Minibinder design against GspH

The target was general secretion pathway protein GspH from Cyanobacteriota.

Target sequence: MMRNRLIQMFSLIFSRIDSCQNLQIGVGSMRRKCGSKPPSKQNFSPFFLGIMTLSLPVCFATSAEAQVSQAIKAKEAEGKQYVSSMNKAQQAYYSENTGFTSSIANLGLGMKPETPNYKYSISTGNKAVFNYGVSQQSNLKNFVGGVFLIGTTTRTIMCQTNAASKTKPPNPINKNGTLACGVNTVEVAR

Starting 63-residue binder: SHLSKDELEIVEFYKNRIKFLAPEVSDKEIDELFDRLKRYMKRGKMSMEEFMYYMNMVVEALQ

A model of the two together, with the target as the first chain:
């Protein structure tokens, strides 16, 4: 099942890229980046993937400034993906152990705590855990995830710093069951 | 037409993440899928931003 799902997802991605070329050859009066804004980042359902193929923008070459911004965004996506995965793994860890872990190894994500782009770490708090991705480079924004015990369940929040830095961001907070990002950070999608 | 060192590191990050999340798929099959993705990017048919968008969707679906 997982193998077929993976192969099917790649097949649809390749089909969309190839269809973008065909539109560029056609009437061709409008130019835009292919796949820059797909309709949704939810599950790969047949209906969702069908919607993706209907929105076929024309591919475009980008400027040098856009290429630098794209590289920064690509590196930041690593940090976001890993911290999001750490949040999910902490929730699973809590359900099995009735507690959070400060050990990245215990999360079972097959990740190193340090990459060329980010250093990842964990801090435990009162009924909470905080997962960090702190930039190894001065031009990358940082991430902090929070997992909070609220009643008998856990809830998560993901925060990104407003500015690039190499410093650990402030923790998210729980105000009577309402989660919010700390100073100079903004909530980002999981 | 060449991917930069930074771009190649990002491609390797997603490749290894998917290998971990889908261990029933052989390394050879995943390597071939990613070689095709790299060819699209080298030919200017897919941007790094588009690559990452698709890879984040795949990773999310596997988690």
């Amino acid at each position: 099942m997982m193998r077929n799902r993976l192969i099917q997802m790649f097949s649809l991605i390749f089909s969309r890229i190839d269809s973008c070329q065909n539109l560029q050859i056609g009437v061709g009066s409008m130019r835009r980046k292919c796949g820059s804004k797909p309709p949704s980042k939810q599950n790969f359902s047949p209906f969702f993937l069908g919607i993706m193929t209907l929105s076929l923008p024309v591919c475009f070459a980008t400027s040098a400034e856009a290429q630098v911004s794209q590289a920064i965004k690509a590196k930041e996506a690593e940090g976001k993906q890993y911290v999001s995965s750490m949040n999910k793994a902490q929730q699973a860890y809590y359900s099995e152990n009735t507690g959070f872990t400060s050990s990245i190894a215990n999360l079972g994500l097959g990740m190193k705590p340090e990459t060329p782009n980010y250093k990842y770490s964990i801090s435990t708090g009162n009924k909470a855990v905080f997962n960090y991705g702190v930039s190894q480079q001065s031009n990358l924004k940082n991430f902090v995830g929070g997992v909070f015990l609220i009643g008998t369940t856990t809830r998560t929040i993901m925060c990104q710093t407003n500015a690039a830095s190499k410093t650990k961001p402030p923790n998210p907070i729980n105000k009577n069951g309402t989660l919010a990002c700390g100073v100079n950070t903004v909530e980002v999608a999981r | 037409s060449h991917l930069s060192k930074d771009e190649l590191e990002i491609v390797e990050f997603y490749k290894n993440r998917i290998k971990f999340l889908a261990p029933e798929v052989s390394d050879k099959e995943i390597d071939e899928l990613f070689d095709r993705l790299k060819r699209y990017m080298k030919r200017g048919k897919m941007s790094m931003e588009e690559f990452m968008y698709y890879m984040n969707m795949v990773v999310e679906a596997l988690q």

Everything said here about structures and binding comes from computational prediction, not from measurement.

The first variant changed alanine 61 to glutamate in the binder's third helix, and computed binding stayed about level. Ala61 had rested against the target's Met9 and Phe44. The glutamate kept those contacts and added a salt bridge to target Arg5 and hydrogen bonds to Ser45. Contacts elsewhere were both gained and lost, and the new polar bonds brought no net benefit. The starting design remained the reference, the best design so far and the base for the next mutation.

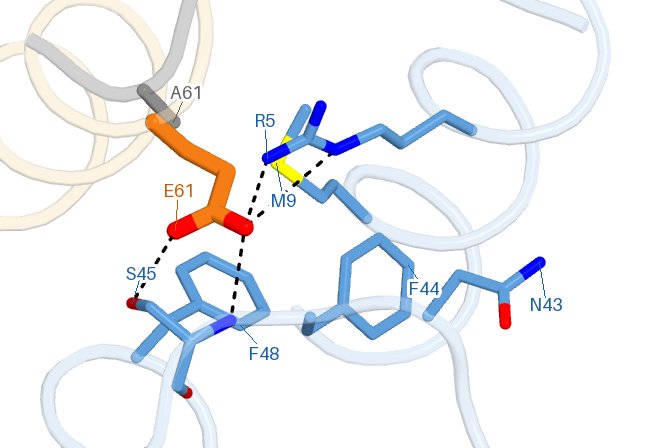
Alanine 61 to glutamate near target Arg5, Met9, Phe44 and Ser45, with the old side chain gray, the new one orange and target residues blue. These views use one predicted model apiece and draw its polar contacts as dashes; the discussion ignores those that don't recur across predictions.

With tyrosine 40 to phenylalanine, in the second helix, computed binding went down. The tyrosine had lain against the target's Phe14 and Ile17 while hydrogen bonding to Asp18. Phenylalanine, lacking the hydroxyl, kept the hydrophobic contacts but lost Asp18. The binder also moved, and its Asp6 lost a salt bridge to target Lys75. The hydroxyl probably helped anchor this helix, and tyrosine was kept.

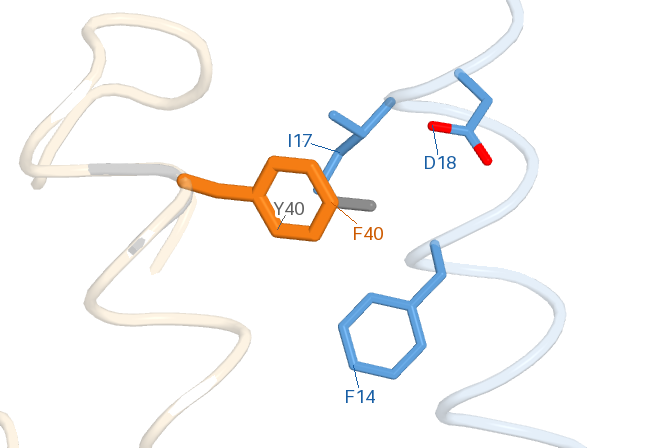
Tyrosine 40 to phenylalanine beside target Phe14, Ile17 and Asp18, with the old binder overlaid on the new pose.

Changing phenylalanine 13 to leucine, in the first helix, made computed binding go up. The ring had contacted the target's Glu78, Gln81 and Tyr82, whereas leucine sat against Ala74 and Lys75 in a repositioned binder. Binder Glu9 replaced Asp6 as the salt bridge partner of Lys75, and binder Arg17 reached target Ala77. The smaller side chain may have let the two helices fit together better. This variant became the reference.

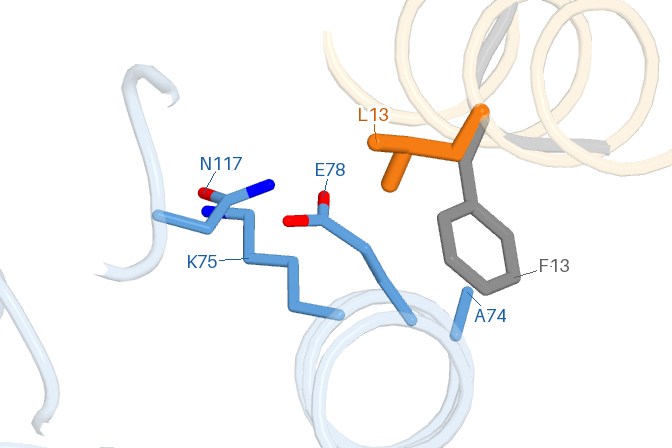
Phenylalanine 13 to leucine near target Ala74, Lys75 and Glu78, with the old binder overlaid on the new pose.

Glutamate 29 to aspartate, in the second helix, left computed binding essentially unchanged. Both acids formed a salt bridge with the target's Arg3, suggesting that this pairing tolerated a shorter side chain. The mutation was not carried forward.

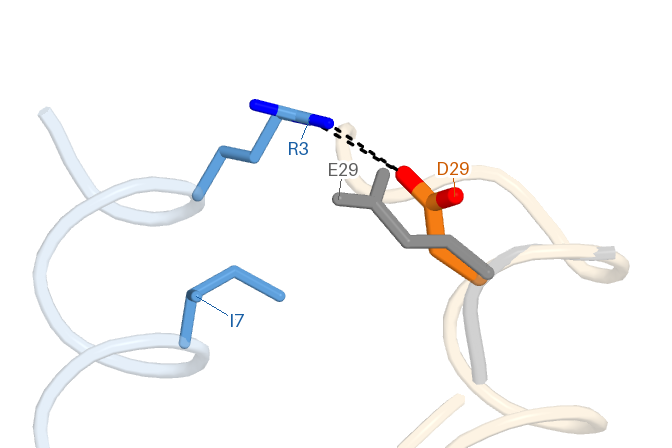
Glutamate 29 to aspartate beside target Arg3 and Ile7.

When the third helix received asparagine 56 to glutamate, computed binding went up sharply. The asparagine had no consistent partner on the target, and the glutamate only grazed Ala77. Elsewhere, binder Met52 gained contact with target Ala74 and binder Ala61 with target Arg5, while some other contacts disappeared. These changes did not explain so large a gain. Glutamate generally favors helices more than asparagine does, so a steadier helix was one possibility. The variant became the new reference.

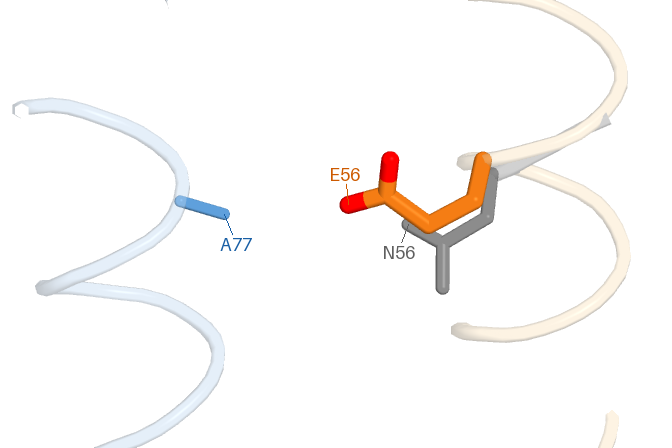
Asparagine 56 to glutamate near target Ala77.

Valine 58 to isoleucine, also in the third helix, made no real difference to computed binding. Valine already touched the target's Met9 and Phe10, and the longer isoleucine reached Ile13 as well, while binder Ala61 lost contact with target Arg5. The hydrophobic patch apparently had room for an extra methyl group but did not need it. Valine stayed.

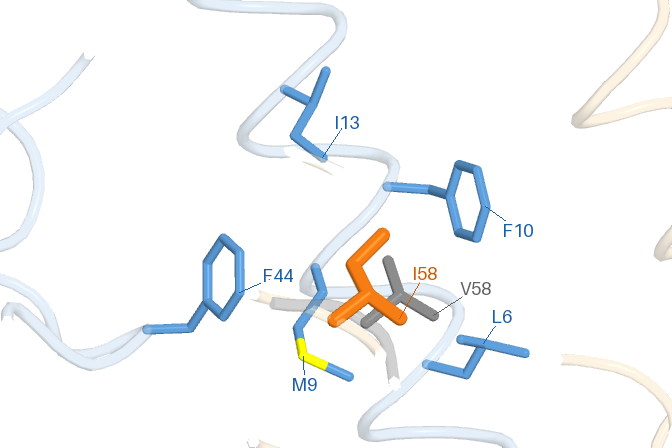
Valine 58 to isoleucine among target Met9, Phe10 and Ile13.

The next variant combined leucine 13 to phenylalanine with lysine 45 to arginine, and computed binding went down steeply. In the loop after the second helix, arginine lay against the target's Gln21 much as lysine had. Phe13 kept target Ala74 but traded Lys75 for Glu78. The binder settled differently, with its Ile10 and Met48 losing target Gln70 and its Leu21 losing Gln81. Given the earlier result at position 13, the ring was the likelier cause, although this pair could not prove it. Neither mutation was kept.

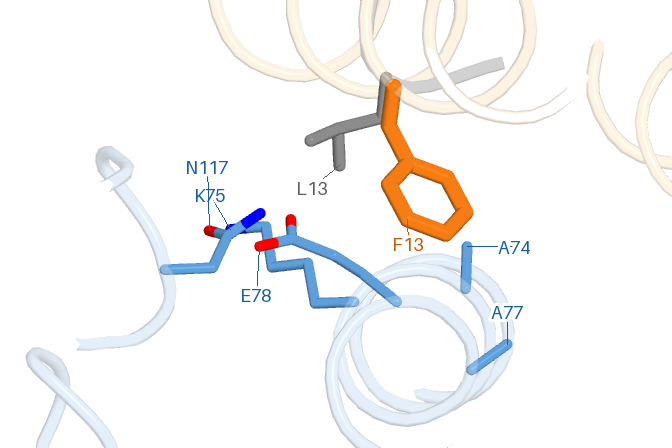
Leucine 13 to phenylalanine near target Ala74, Lys75 and Glu78.

Leucine 21 to arginine together with valine 25 to proline sent computed binding far down. Leu21, in the first helix, had touched the target's Gln81, and Val25, in the following loop, had touched Arg3 and Leu6. The variant could not be placed reliably on the target, so there were no new contacts to interpret. Arginine might have been repelled by the target's Arg3 or Arg5, or proline might have distorted the loop, but the two effects could not be separated. The reference stood.

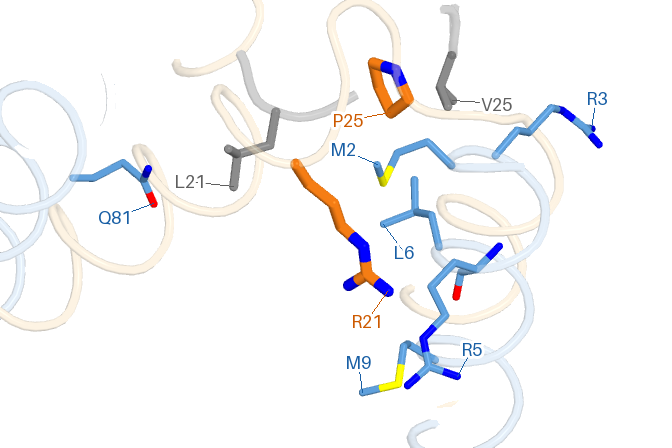
Leucine 21 to arginine and valine 25 to proline, overlaid on the earlier design's pose near target Arg3, Arg5, Leu6 and Gln81.

Computed binding went up with arginine 17 to methionine and valine 59 to isoleucine. In the first helix, Met17 kept the arginine's contacts with the target's Ala77 and Glu78 but gave up its hydrogen bond to Gln81. In the third, Ile59 brushed target Gln81, as valine had, and also Arg190. Binder Tyr14 now met target Ala74 and Ala77, and binder Gln63 hydrogen bonded to target Lys88, though the Glu9 salt bridge was lost. More nonpolar surface may have suited this alanine-bearing face of the target, but neither mutation was tested alone. Both entered the reference.

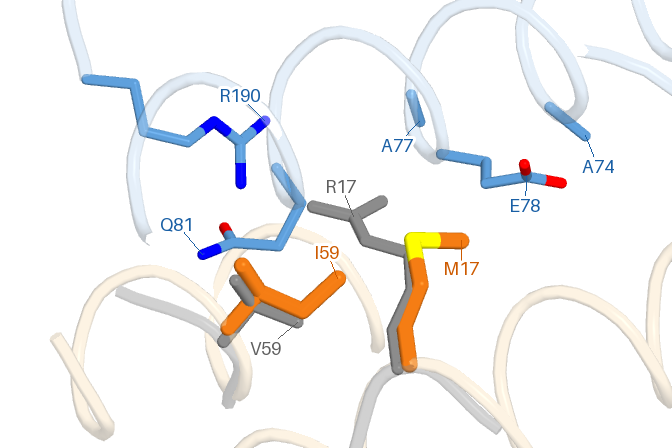
Arginine 17 to methionine and valine 59 to isoleucine near target Ala77, Glu78, Gln81 and Arg190.

After lysine 42 to methionine, in the second helix, computed binding held steady. Neither side chain had a lasting contact with the target, which probably explained why removing the charge mattered so little. Lysine was retained.

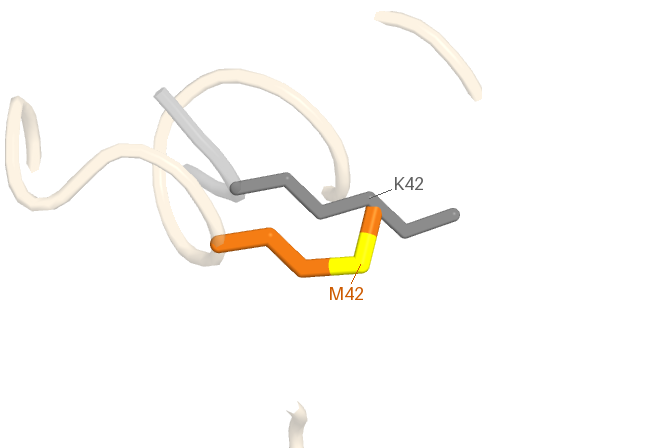
Lysine 42 to methionine, with no target residue close enough to be drawn.

Lysine 45 to arginine on its own also left computed binding about where it was. In this reference the lysine both touched and hydrogen bonded to the target's Gln21, and arginine kept the contact without the bond. Either basic residue seemed acceptable in the loop, and the reference did not change.

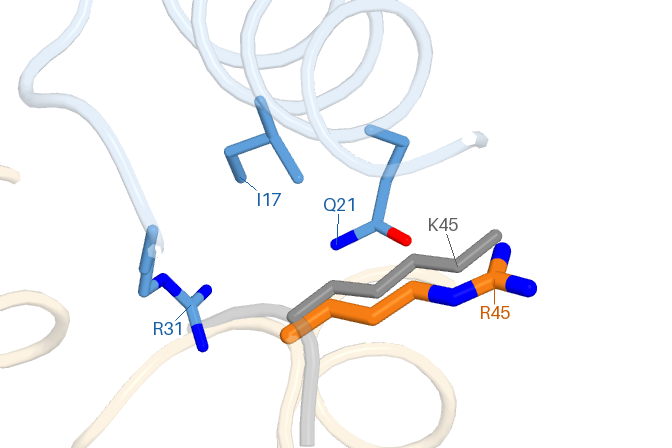
Lysine 45 to arginine near target Ile17, Gln21 and Arg31.

Two mutations in the first helix, isoleucine 18 to methionine and leucine 21 to glutamine, produced no clear change in computed binding. Met18 extended the isoleucine's contact with target Leu6 to Phe10, and Gln21 of the binder replaced leucine's nonpolar contact with a hydrogen bond to target Gln81. Losses elsewhere, including the bond from binder Gln63 to target Lys88, may have offset these gains. The pair was not adopted, though it showed that position 21 could accept a neutral polar residue in this setting.

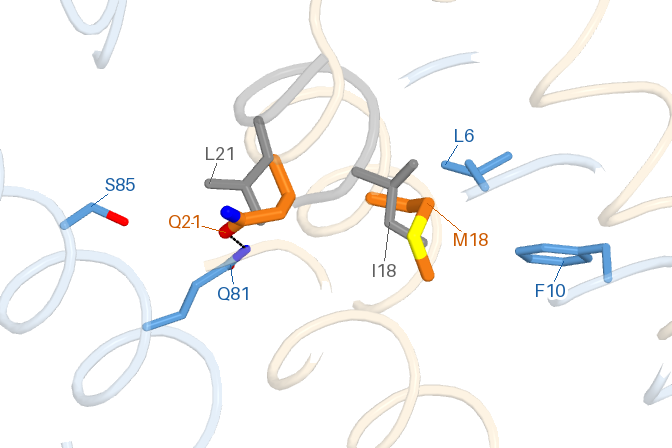
Isoleucine 18 to methionine and leucine 21 to glutamine near target Leu6, Phe10 and Gln81.

Leucine 13 to phenylalanine and lysine 45 to arginine were then applied to the current reference, and computed binding went down by a wide margin. Arg45 preserved the contact and hydrogen bond with target Gln21. Phe13, however, lost leucine's hold on target Ala74 and Lys75 and only skimmed Glu78, while binder Tyr14 came away from target Ala77. Because the arginine alone had been neutral on this same reference, the loss pointed to phenylalanine, whose ring presumably fitted poorly between the helices. The variant was dropped.

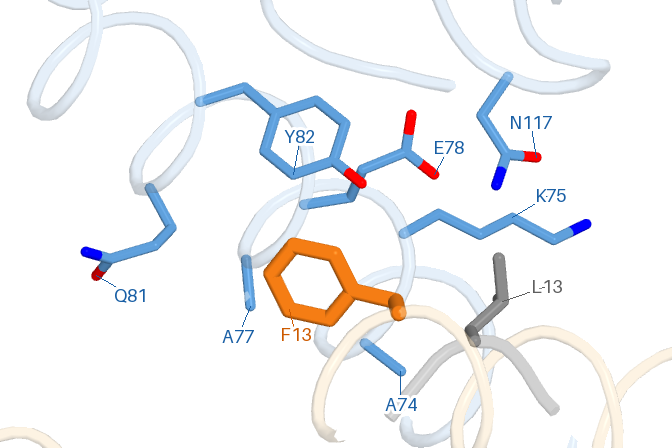
Leucine 13 to phenylalanine near target Ala74, Lys75, Ala77 and Glu78.

Computed binding was about the same with glutamate 49 to aspartate and leucine 62 to phenylalanine, at opposite ends of the third helix. Asp49 turned a marginal contact with the target's Gln70 into a hydrogen bond. Phe62 retained leucine's contacts with target Met2 and Leu6 and added Arg5 and Met9, while binder Tyr54 lost target Arg16. The broader contact gave no net advantage, and neither mutation was carried forward.

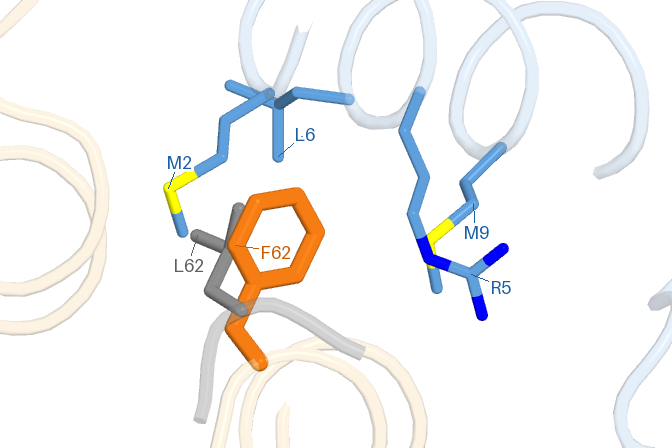
Leucine 62 to phenylalanine among target Met2, Arg5, Leu6 and Met9.

Phenylalanine 20 to glutamate, in the first helix, hardly moved computed binding. The ring had lain against the target's Tyr82, Ser85, Leu109 and Met111. Glutamate kept Tyr82 and hydrogen bonded to Ser85 but lost the other hydrophobic partners. The new bond may have compensated, or the ring may have contributed less than its contacts suggested. Phenylalanine remained.

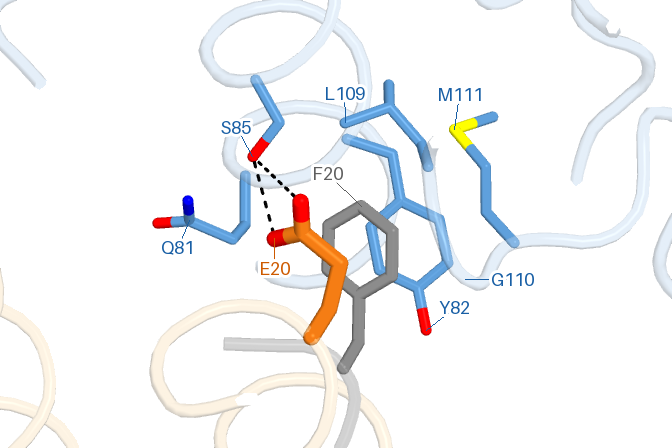
Phenylalanine 20 to glutamate near target Tyr82, Ser85, Leu109 and Met111.

The best design overall carried phenylalanine 13 to leucine, arginine 17 to methionine, asparagine 56 to glutamate and valine 59 to isoleucine. Its computed binding was far above that of the starting design, and its interface was predicted with confidence.

Final sequence: SHLSKDELEIVELYKNMIKFLAPEVSDKEIDELFDRLKRYMKRGKMSMEEFMYYMEMVIEALQ

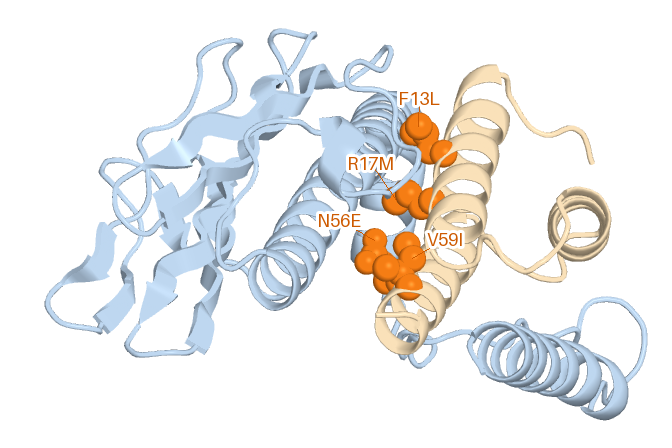
The final complex, with the target pale blue, the binder pale orange and side chains that differ from the start as orange spheres.

The predictions favored a binder that covered two helical surfaces of GspH. On the first, target Leu6, Met9, Phe10, Ile13, Phe14 and Ile17 were met by hydrophobic binder residues, including Ile18, Val25, Leu33, Phe34, Leu37, Tyr54, Met55, Val58 and Leu62, many of them never varied. At the edges of that patch, the favored design had tyrosine at 40 to hydrogen bond with target Asp18 and an acid at 29 facing target Arg3.

On the second surface, around target Ala74, Lys75 and Ala77, the predictions favored leucine at binder position 13, flanked by Ile10 and Tyr14, and Met17 in combination with Ile59. They strongly favored glutamate over asparagine at 56. It formed a salt bridge with target Arg190 in the final model, although that bridge was not seen when the gain first appeared. Positions 20, 42, 45, 58 and 61 tolerated the substitutions tried, and extra contacts alone were no guide to better computed binding. The predictions argued against phenylalanine at 13, removal of the Tyr40 hydroxyl, and Arg21 combined with Pro25.